The target is a bacterial enzyme, 5-carboxymethyl-2-hydroxymuconate Delta-isomerase, and the binder is an antibody Fv.

Target sequence: MPHCIVEYTDNLGPEVGIRDLLEKVAAKFRDSDGVFPTGGIRVRAIRLTEYVIADGMADDAFVNVTAKIGPGRDPAFKKRFFSELFSVVKEHLQPVFDTRSFALSLYVEEADENGSYKENNIHARLKNRHQQL

Starting heavy and light chains: VH: DVQLQESGPSLVKPSQTLSLTCSVTGDSISSGAWSWIRKFPGNRLEYMGYVHGSGSTAYNPSLKSRISITRDTSKNQYYLDLNSVTTEDTATYYCANLIRFYWGQGTLVTVSA VL: DIVLTQSPATLSVTPGNSVSLSCRASQSIRKSLHWYQQKSHESPRLLIKFASKLASGIPSRFSGSGSGTDFTLSINSVETEDFGMYFCQQSLENPATFGGGTKLEIK

In silico complex, binder last:
Amino acid sequence: MPHCIVEYTDNLGPEVGIRDLLEKVAAKFRDSDGVFPTGGIRVRAIRLTEYVIADGMADDAFVNVTAKIGPGRDPAFKKRFFSELFSVVKEHLQPVFDTRSFALSLYVEEADENGSYKENNIHARLKNRHQQL
Amino acid sequence: DVQLQESGPSLVKPSQTLSLTCSVTGDSISSGAWSWIRKFPGNRLEYMGYVHGSGSTAYNPSLKSRISITRDTSKNQYYLDLNSVTTEDTATYYCANLIRFYWGQGTLVTVSA
Amino acid sequence: DIVLTQSPATLSVTPGNSVSLSCRASQSIRKSLHWYQQKSHESPRLLIKFASKLASGIPSRFSGSGSGTDFTLSINSVETEDFGMYFCQQSLENPATFGGGTKLEIK
């Protein structure tokens, strides 16, 4: 774990590069000094076809990013890491801000360990790959 | 003050690979999407595809089996390779950024025996 | 692919008169429609972005309107420098597509 969900409105067009944004987000989670193990990283997008923005009178767009992480991370680490993640996302989407009306947000949610159920053998695949090299 | 400039051969023989370079000044190609577009005789424009600064690509499905778009961020250049060309590939080729609306001057490439 | 149909193919006008150029999309592209001018041996020049937003450095005699499938480029009081080709382009779906163009020529 982490999960990171990128919800985006379908009026952004293909050259905004949502797939490339997902790869940048995943790379940022891998670059966490081991806080977020690689085998737990799951970044995805949801293309939105039904939405109303603001007064409903314009062709506005938005991206919302939700990060779901385990509890117990150091608060100073979380503030720095997610500020940096927001900067990565904003830099990628800056051309959208420059050319149309657009809203961007990032929310961080923490899972309750008592309500968390997991099984993941991707960690083993990654460990076996390194051991065979 | 951003400039895109196409370079490469003006004549290519059928069945060969058409290879072009776009040199970008005034902006970094390390982010954003960088495209190739061609204009056929008769003024029909065709979008070919893009490369993102990360190296990710998307292509026009009509060209997907023949096209490769790559980049070199250290040179601030991106490239078009179009395989197995025919005379129908004769066109003016443009490099462009369609989000920021940058266009190169275009280069005419003739495919002829 | 989203087809953009421009009409008329050729438009002859006396300088000082006003004209309108049409672009029709085969399906809704909302406001993701851009207008370019291209003169002989030049690259496309952006006039209007997102159906109605005037690009930087473009004279106010150019304007755009429309949403969905029907779009119009208007030129009030055509000047001799305005003669050339005009293209619409959609940016909503891959592949990006262009209209067939309207040639604006002196009457």
């Amino acid at each position: 774990m982490p999960h990171c969900i990128v919800e985006y409105t379908d009026n952004l067009g293909p050259e905004v590069g949502i797939r490339d944004l997902l790869e940048k987000v995943a790379a940022k989670f891998r670059d966490s000094d081991g806080v977020f193990p690689t085998g737990g990283i799951r970044v995805r997008a949801i293309r939105l076809t039904e939405y109303v923005i603001a007064d409903g009178m314009a062709d506005d767009a938005f991206v919302n990013v939700t990060a779901k992480i385990g509890p117990g991370r150091d608060p100073a680490f979380k503030k720095r890491f997610f500020s940096e993640l927001f900067s990565v996302v904003k830099e990628h989407l800056q051309p959208v801000f420059d050319t149309r009306s657009f809203a961007l947000s990032l929310y961080v949610e923490e899972a309750d360990e008592n309500g968390s159920y997991k099984e993941n053998n991707i960690h083993a695949r990654l460990k076996n790959r390194h051991q065979q090299l | 003050d951003v400039q895109l400039q196409e370079s490469g051969p003006s004549l290519v023989k059928p069945s060969q690979t058409l290879s072009l370079t776009c040199s970008v000044t005034g902006d970094s190609i390390s982010s954003g999407a960088w495209s190739w577009i061609r204009k056929f005789p008769g003024n029909r424009l065709e979008y070919m595809g893009y490369v993102h600064g990360s190296g990710s690509t998307a292509y026009n499905p009509s060209l997907k089996s023949r096209i490769s778009i790559t980049r070199d961020t250290s040179k601030n250049q991106y490239y078009l390779d179009l395989n197995s060309v025919t005379t129908e590939d004769t066109a003016t080729y443009y490099c462009a950024n369609l989000i920021r609306f940058y266009w190169g001057q275009g280069t005419l490439v003739t495919v002829s025996a | 692919d989203i087809v953009l149909t421009q009409s008329p193919a050729t438009l002859s006008v006396t300088p000082g008169n006003s004209v309108s150029l049409s672009c029709r999309a085969s399906q809704s592209i909302r406001k993701s429609l851009h207008w370019y001018q291209q003169k002989s041996h030049e690259s496309p020049r952006l006039l209007i972005k997102f159906a109605s937003k005037l690009a930087s450095g473009i004279p106010s005699r150019f304007s755009g309107s429309g949403s969905g499938t029907d779009f119009t480029l208007s030129i009030n009081s055509v000047e001799t420098e305005d003669f050339g080709m005009y293209f619409c382009q959609q940016s909503l779906e891959n592949p990006a597509t262009f209209g067939g163009g309207t040639k604006l020529e002196i009457k």

The site is a patch of helices and loops rich in acidic residues. Heavy A33, S35, Y47, Y50, L98 and I99 surround target E15, while CDR-H2 meets target D20 and the light chain reaches target D10. Numbering runs sequentially along each chain.

All structures and changes in binding here come from computation, with nothing measured. Each mutant is compared with the parent sequence, the best design up to that point.

## Mutant 1: heavy S56Y

Heavy S56Y scores below the parent sequence. The CDR-H2 serine lies against target D20 and hydrogen-bonds to it, while the tyrosine mutant has no reliable predicted pose. In this setting, the small hydroxyl may supply a bond that a bulky ring cannot reproduce.

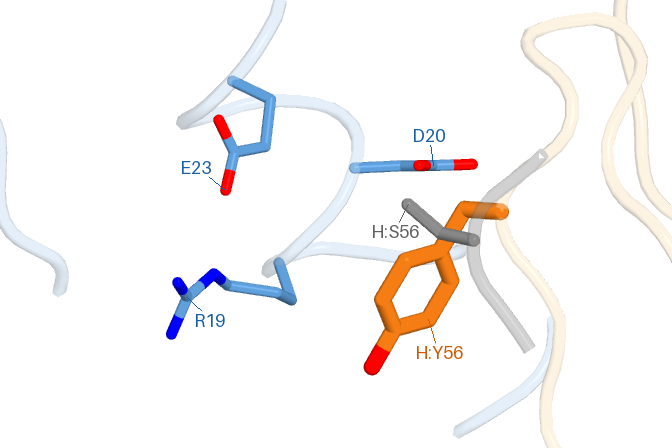
Heavy S56Y near target R19, D20 and E23, with the old side chain gray, the new one orange and target residues blue. Only one of the repeated predictions is pictured each time, with dashes for its possible hydrogen bonds; a bond that most other predictions lack is treated as absent in the text.

## Mutant 2: heavy F101R

With heavy F101R, the design scores far below the parent sequence and cannot be placed with confidence. F101, in CDR-H3, only grazes target T99, so lost contacts explain little. The ring may instead support the loop from within the antibody.

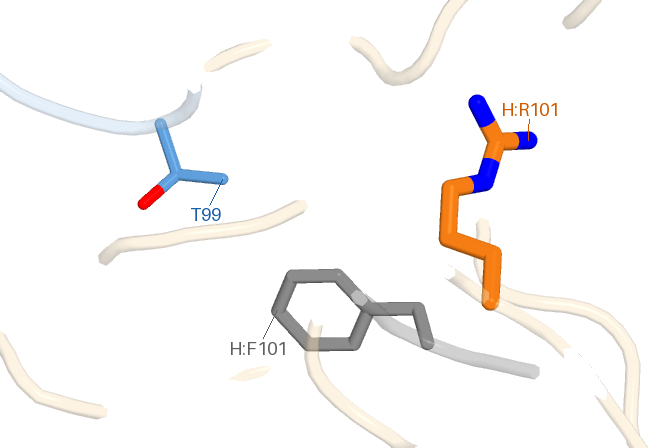
Heavy F101R overlaid on the parent pose beside target T99.

## Mutant 3: light N94Q

Light N94Q scores far below the parent sequence. The CDR-L3 asparagine rests on target P14, and the mutant's pose is uncertain. Glutamine keeps the amide but adds a methylene, so length may matter here.

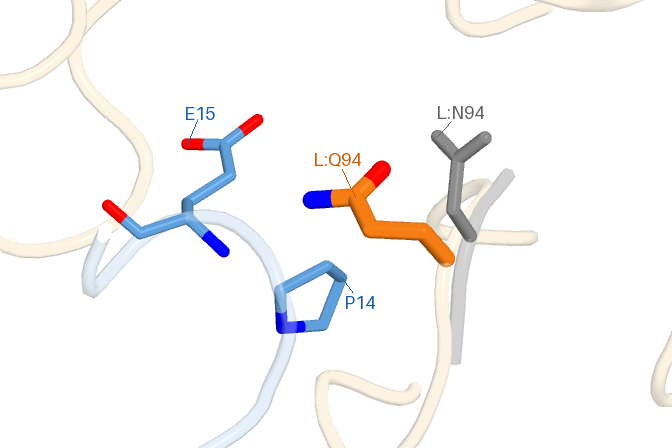
Light N94Q overlaid on the parent pose near target P14 and E15.

## Mutant 4: light R30W

The light R30W mutant scores well below the parent sequence, with no dependable pose. In CDR-L1, R30 forms a salt bridge with target D10 and a hydrogen bond to target Y51. Tryptophan cannot pair with the acid's charge, a likely cause of the drop.

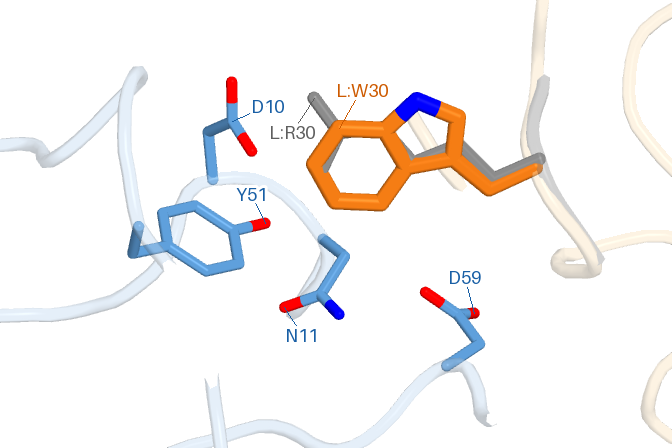
Light R30W overlaid on the parent pose among target D10, N11, Y51 and D59.

## Mutant 5: heavy I99A, light R30K and light S32T

Together, heavy I99A, light R30K and light S32T score far below the parent sequence and leave the pose unresolved. Alanine removes most of a CDR-H3 side chain that lies against target E15, V16 and P95. Lysine keeps the charge of R30 but has fewer hydrogen-bond donors, and threonine adds a methyl where S32 skims target N11. No single mutation can be blamed.

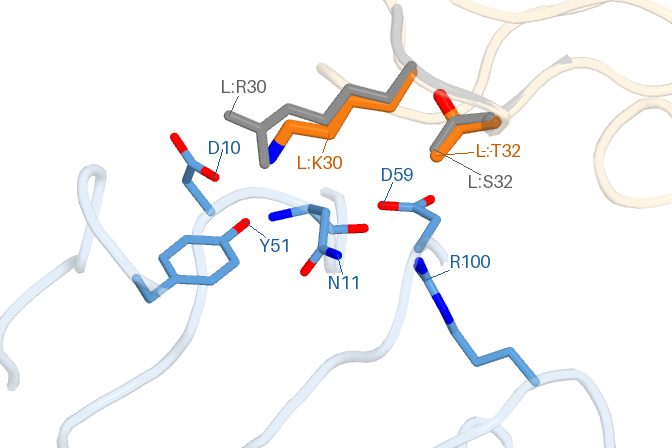
Light R30K and S32T overlaid on the parent pose near target D10, N11 and Y51.

## Mutant 6: heavy L98F

Heavy L98F scores about level with the parent sequence and is not kept. Both leucine and phenylalanine press against target E15, so this CDR-H3 position seems to tolerate a larger hydrophobic group without profiting from it.

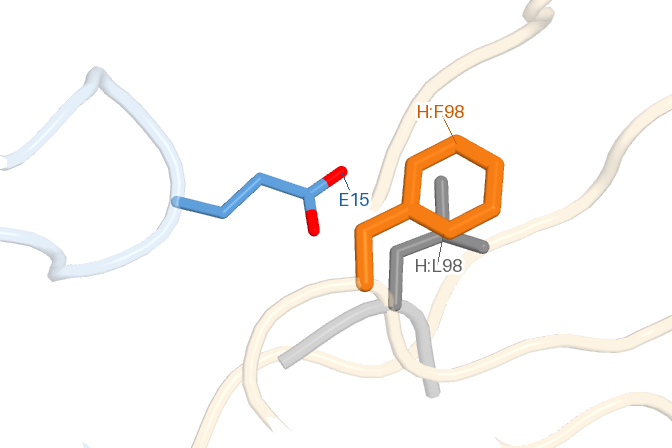
Heavy L98F beside target E15.

## Mutant 7: light R30I

Light R30I scores far below the parent sequence, and its placement is uncertain. Isoleucine can make neither the salt bridge to target D10 nor the hydrogen bond to target Y51. Two quite different hydrophobic replacements have now fared badly, suggesting that arginine's polar tip is what counts.

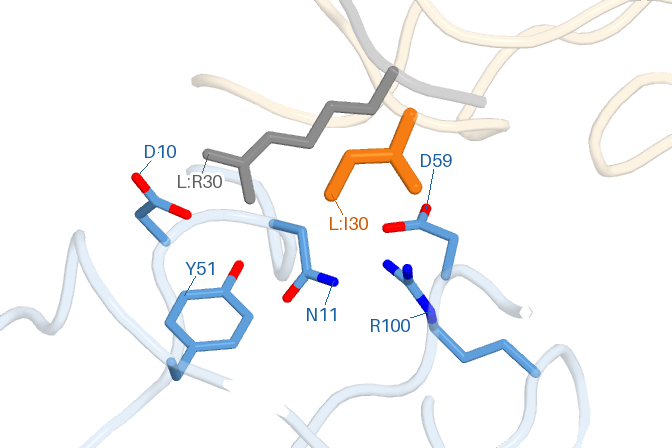
Light R30I overlaid on the parent pose near target D10, N11 and Y51.

## Mutant 8: heavy R100L, light S91N and light L92K

The combination of heavy R100L, light S91N and light L92K scores above the parent sequence and replaces it.

In CDR-L3, L92 lies against target N11, whereas K92 settles on target D10 and forms a salt bridge with it. Its backbone hydrogen-bonds to target R47, although this brings two positive side chains close together. Neighboring light E93 gains a salt bridge to that arginine. Light N91, like the serine, only brushes target G13 and P14. Heavy L100 keeps the contact with target P95 but gives up the salt bridge to target D98.

The new charge pairs plausibly outweigh the lost one, but the three mutations are not tested separately.

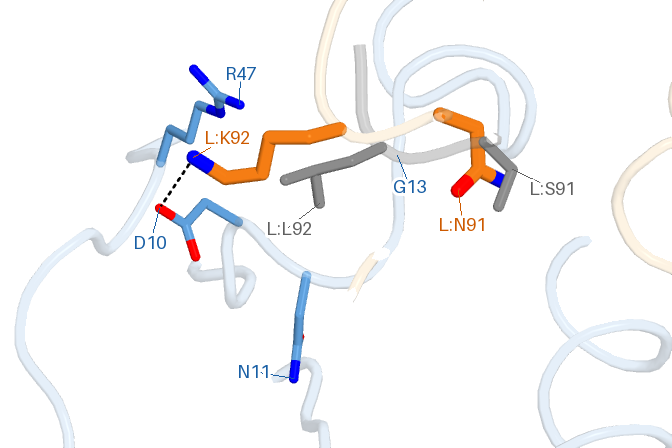
Light L92K and S91N near target D10, N11, G13 and R47.

## Mutant 9: heavy I99H

Heavy I99H scores far below the new parent sequence and yields no trustworthy pose. Isoleucine fits against target V16, P95 and E15, a largely nonpolar nook that a flat, polar imidazole probably fills poorly. This is consistent with the mutant containing I99A, though that one carries other changes.

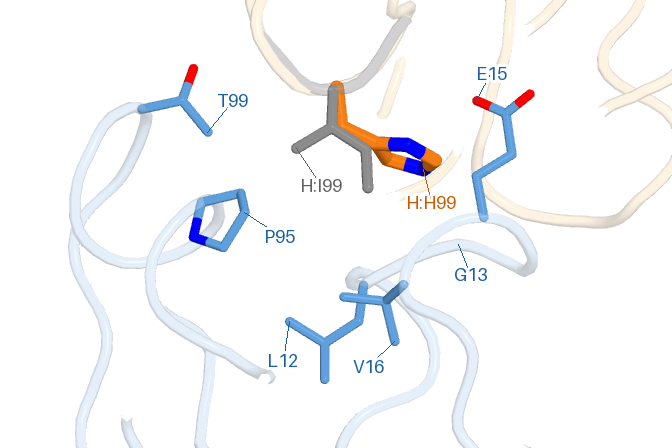
Heavy I99H overlaid on the parent pose near target E15, V16, P95 and T99.

## Mutant 10: heavy S54N, light F50L and light E93N

Combining heavy S54N, light F50L and light E93N gives a mutant that scores far below the parent sequence, without a credible pose. In the parent, heavy S54 only grazes target D20 and K24. Light F50L removes a CDR-L2 ring that rests on target R100, and light E93N removes the charge paired with target R47. Either loss could matter, but the three effects cannot be separated.

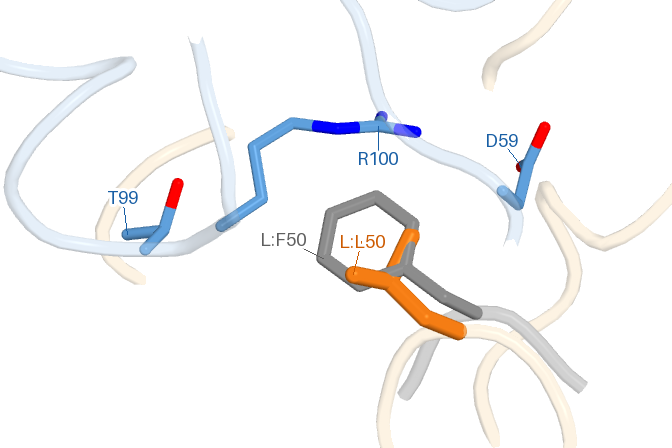
Light F50L near target D59, T99 and R100.

## Mutant 11: heavy H52R

Heavy H52R scores above the parent sequence and is carried forward. The CDR-H2 histidine leans on target D20 and H92. Arginine forms a salt bridge with D20, lies against G17, and hydrogen-bonds to H92 and the backbone of E15 and V16.

A long, positive side chain with several donors suits this cluster of acceptors. That apparently outweighs both the nearby positive charge of target K24 and the loss of the hydrogen bond from heavy S56 to D20.

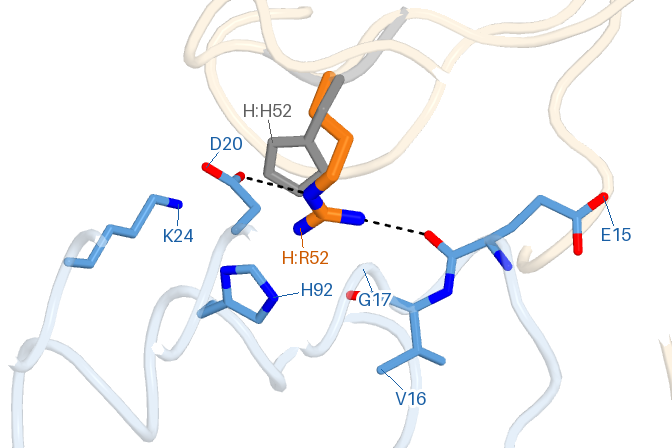
Heavy H52R among target E15, V16, G17, D20, K24 and H92.

## Mutant 12: heavy S56Y

On this background, heavy S56Y scores above the parent sequence and takes its place. Serine now simply rests on target D20, while tyrosine covers both R19 and D20. Heavy R52 trades its contact with target G17 for packing on H92 and a hydrogen bond to that residue's backbone. Light F50 loses a contact with target T99.

The same mutation scored below its parent in mutant 1. A likely difference is that R52 now engages D20 and the serine has no hydrogen bond left to lose, though the mutant 8 changes are also present. A mutation's value can depend on the sequence around it.

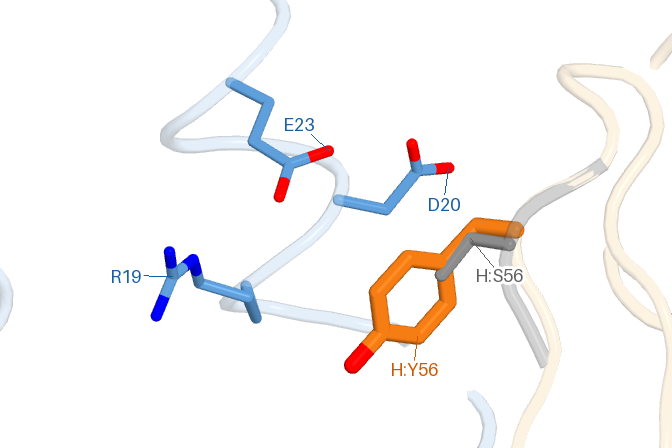
Heavy S56Y beside target R19, D20 and E23.

## Mutant 13: heavy L100W

Heavy L100W scores much the same as the parent sequence, so leucine stays. Tryptophan keeps the contact with target P95 and adds a hydrogen bond to target D98. However, heavy Y47 loses its hydrogen bond to target E15, and heavy R52 loses its packing and backbone bond with target H92. The gains and losses may cancel.

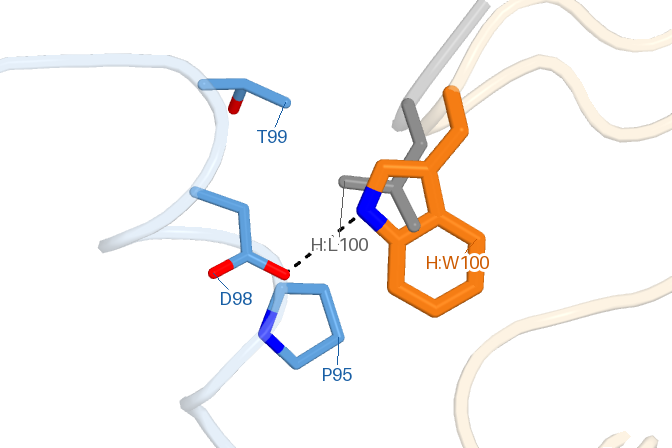
Heavy L100W near target P95, D98 and T99.

## Mutant 14: heavy S31R

With heavy S31R, the design scores on a par with the parent sequence, and the mutation is set aside. The CDR-H1 serine hardly reaches target E91 and P95, whereas arginine forms a salt bridge with target D98. An exposed charge pair may add little because water competes for both partners.

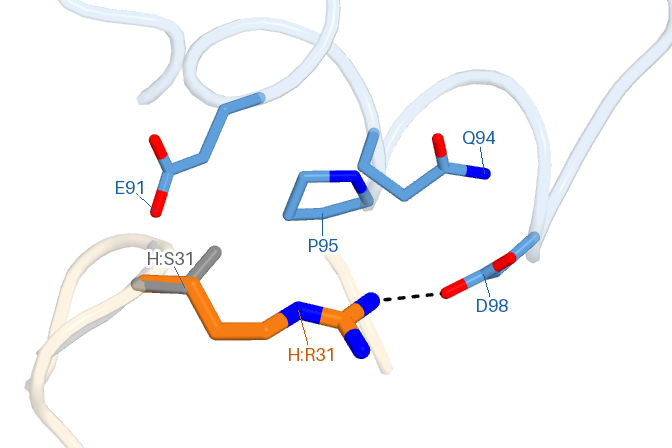
Heavy S31R near target E91, Q94, P95 and D98.

## What the predictions favor

The best design is mutant 12, carrying heavy H52R, S56Y and R100L with light S91N and L92K. It scores far above the starting design, and its interface is predicted with confidence.

Final heavy and light chains: VH: DVQLQESGPSLVKPSQTLSLTCSVTGDSISSGAWSWIRKFPGNRLEYMGYVRGSGYTAYNPSLKSRISITRDTSKNQYYLDLNSVTTEDTATYYCANLILFYWGQGTLVTVSA VL: DIVLTQSPATLSVTPGNSVSLSCRASQSIRKSLHWYQQKSHESPRLLIKFASKLASGIPSRFSGSGSGTDFTLSINSVETEDFGMYFCQQNKENPATFGGGTKLEIK

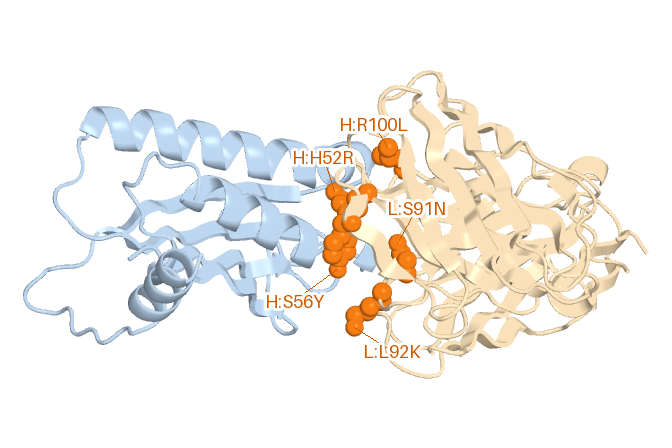
The final complex, with the target pale blue, the binder pale orange and mutated side chains as orange spheres.

The predictions favor positive side chains facing two target aspartates: heavy R52 at D20, and light R30 at D10, joined by light K92 as part of a triple mutation. Once heavy R52 is present, they favor tyrosine at heavy 56, over target R19 and D20. Target E15 stays enclosed, with hydrogen bonds from heavy S35 and Y47, while heavy I99 and L100 offer hydrophobic surfaces to target P95. Light F50 on target R100 and light E93 opposite target R47 also look worth keeping, though neither is tested alone.

The models argue against hydrophobic replacements for light R30, histidine at heavy 99, glutamine at light 94 and arginine at heavy 101. Extra bulk at heavy 98 and new bonds to target D98 bring no clear gain in predicted binding.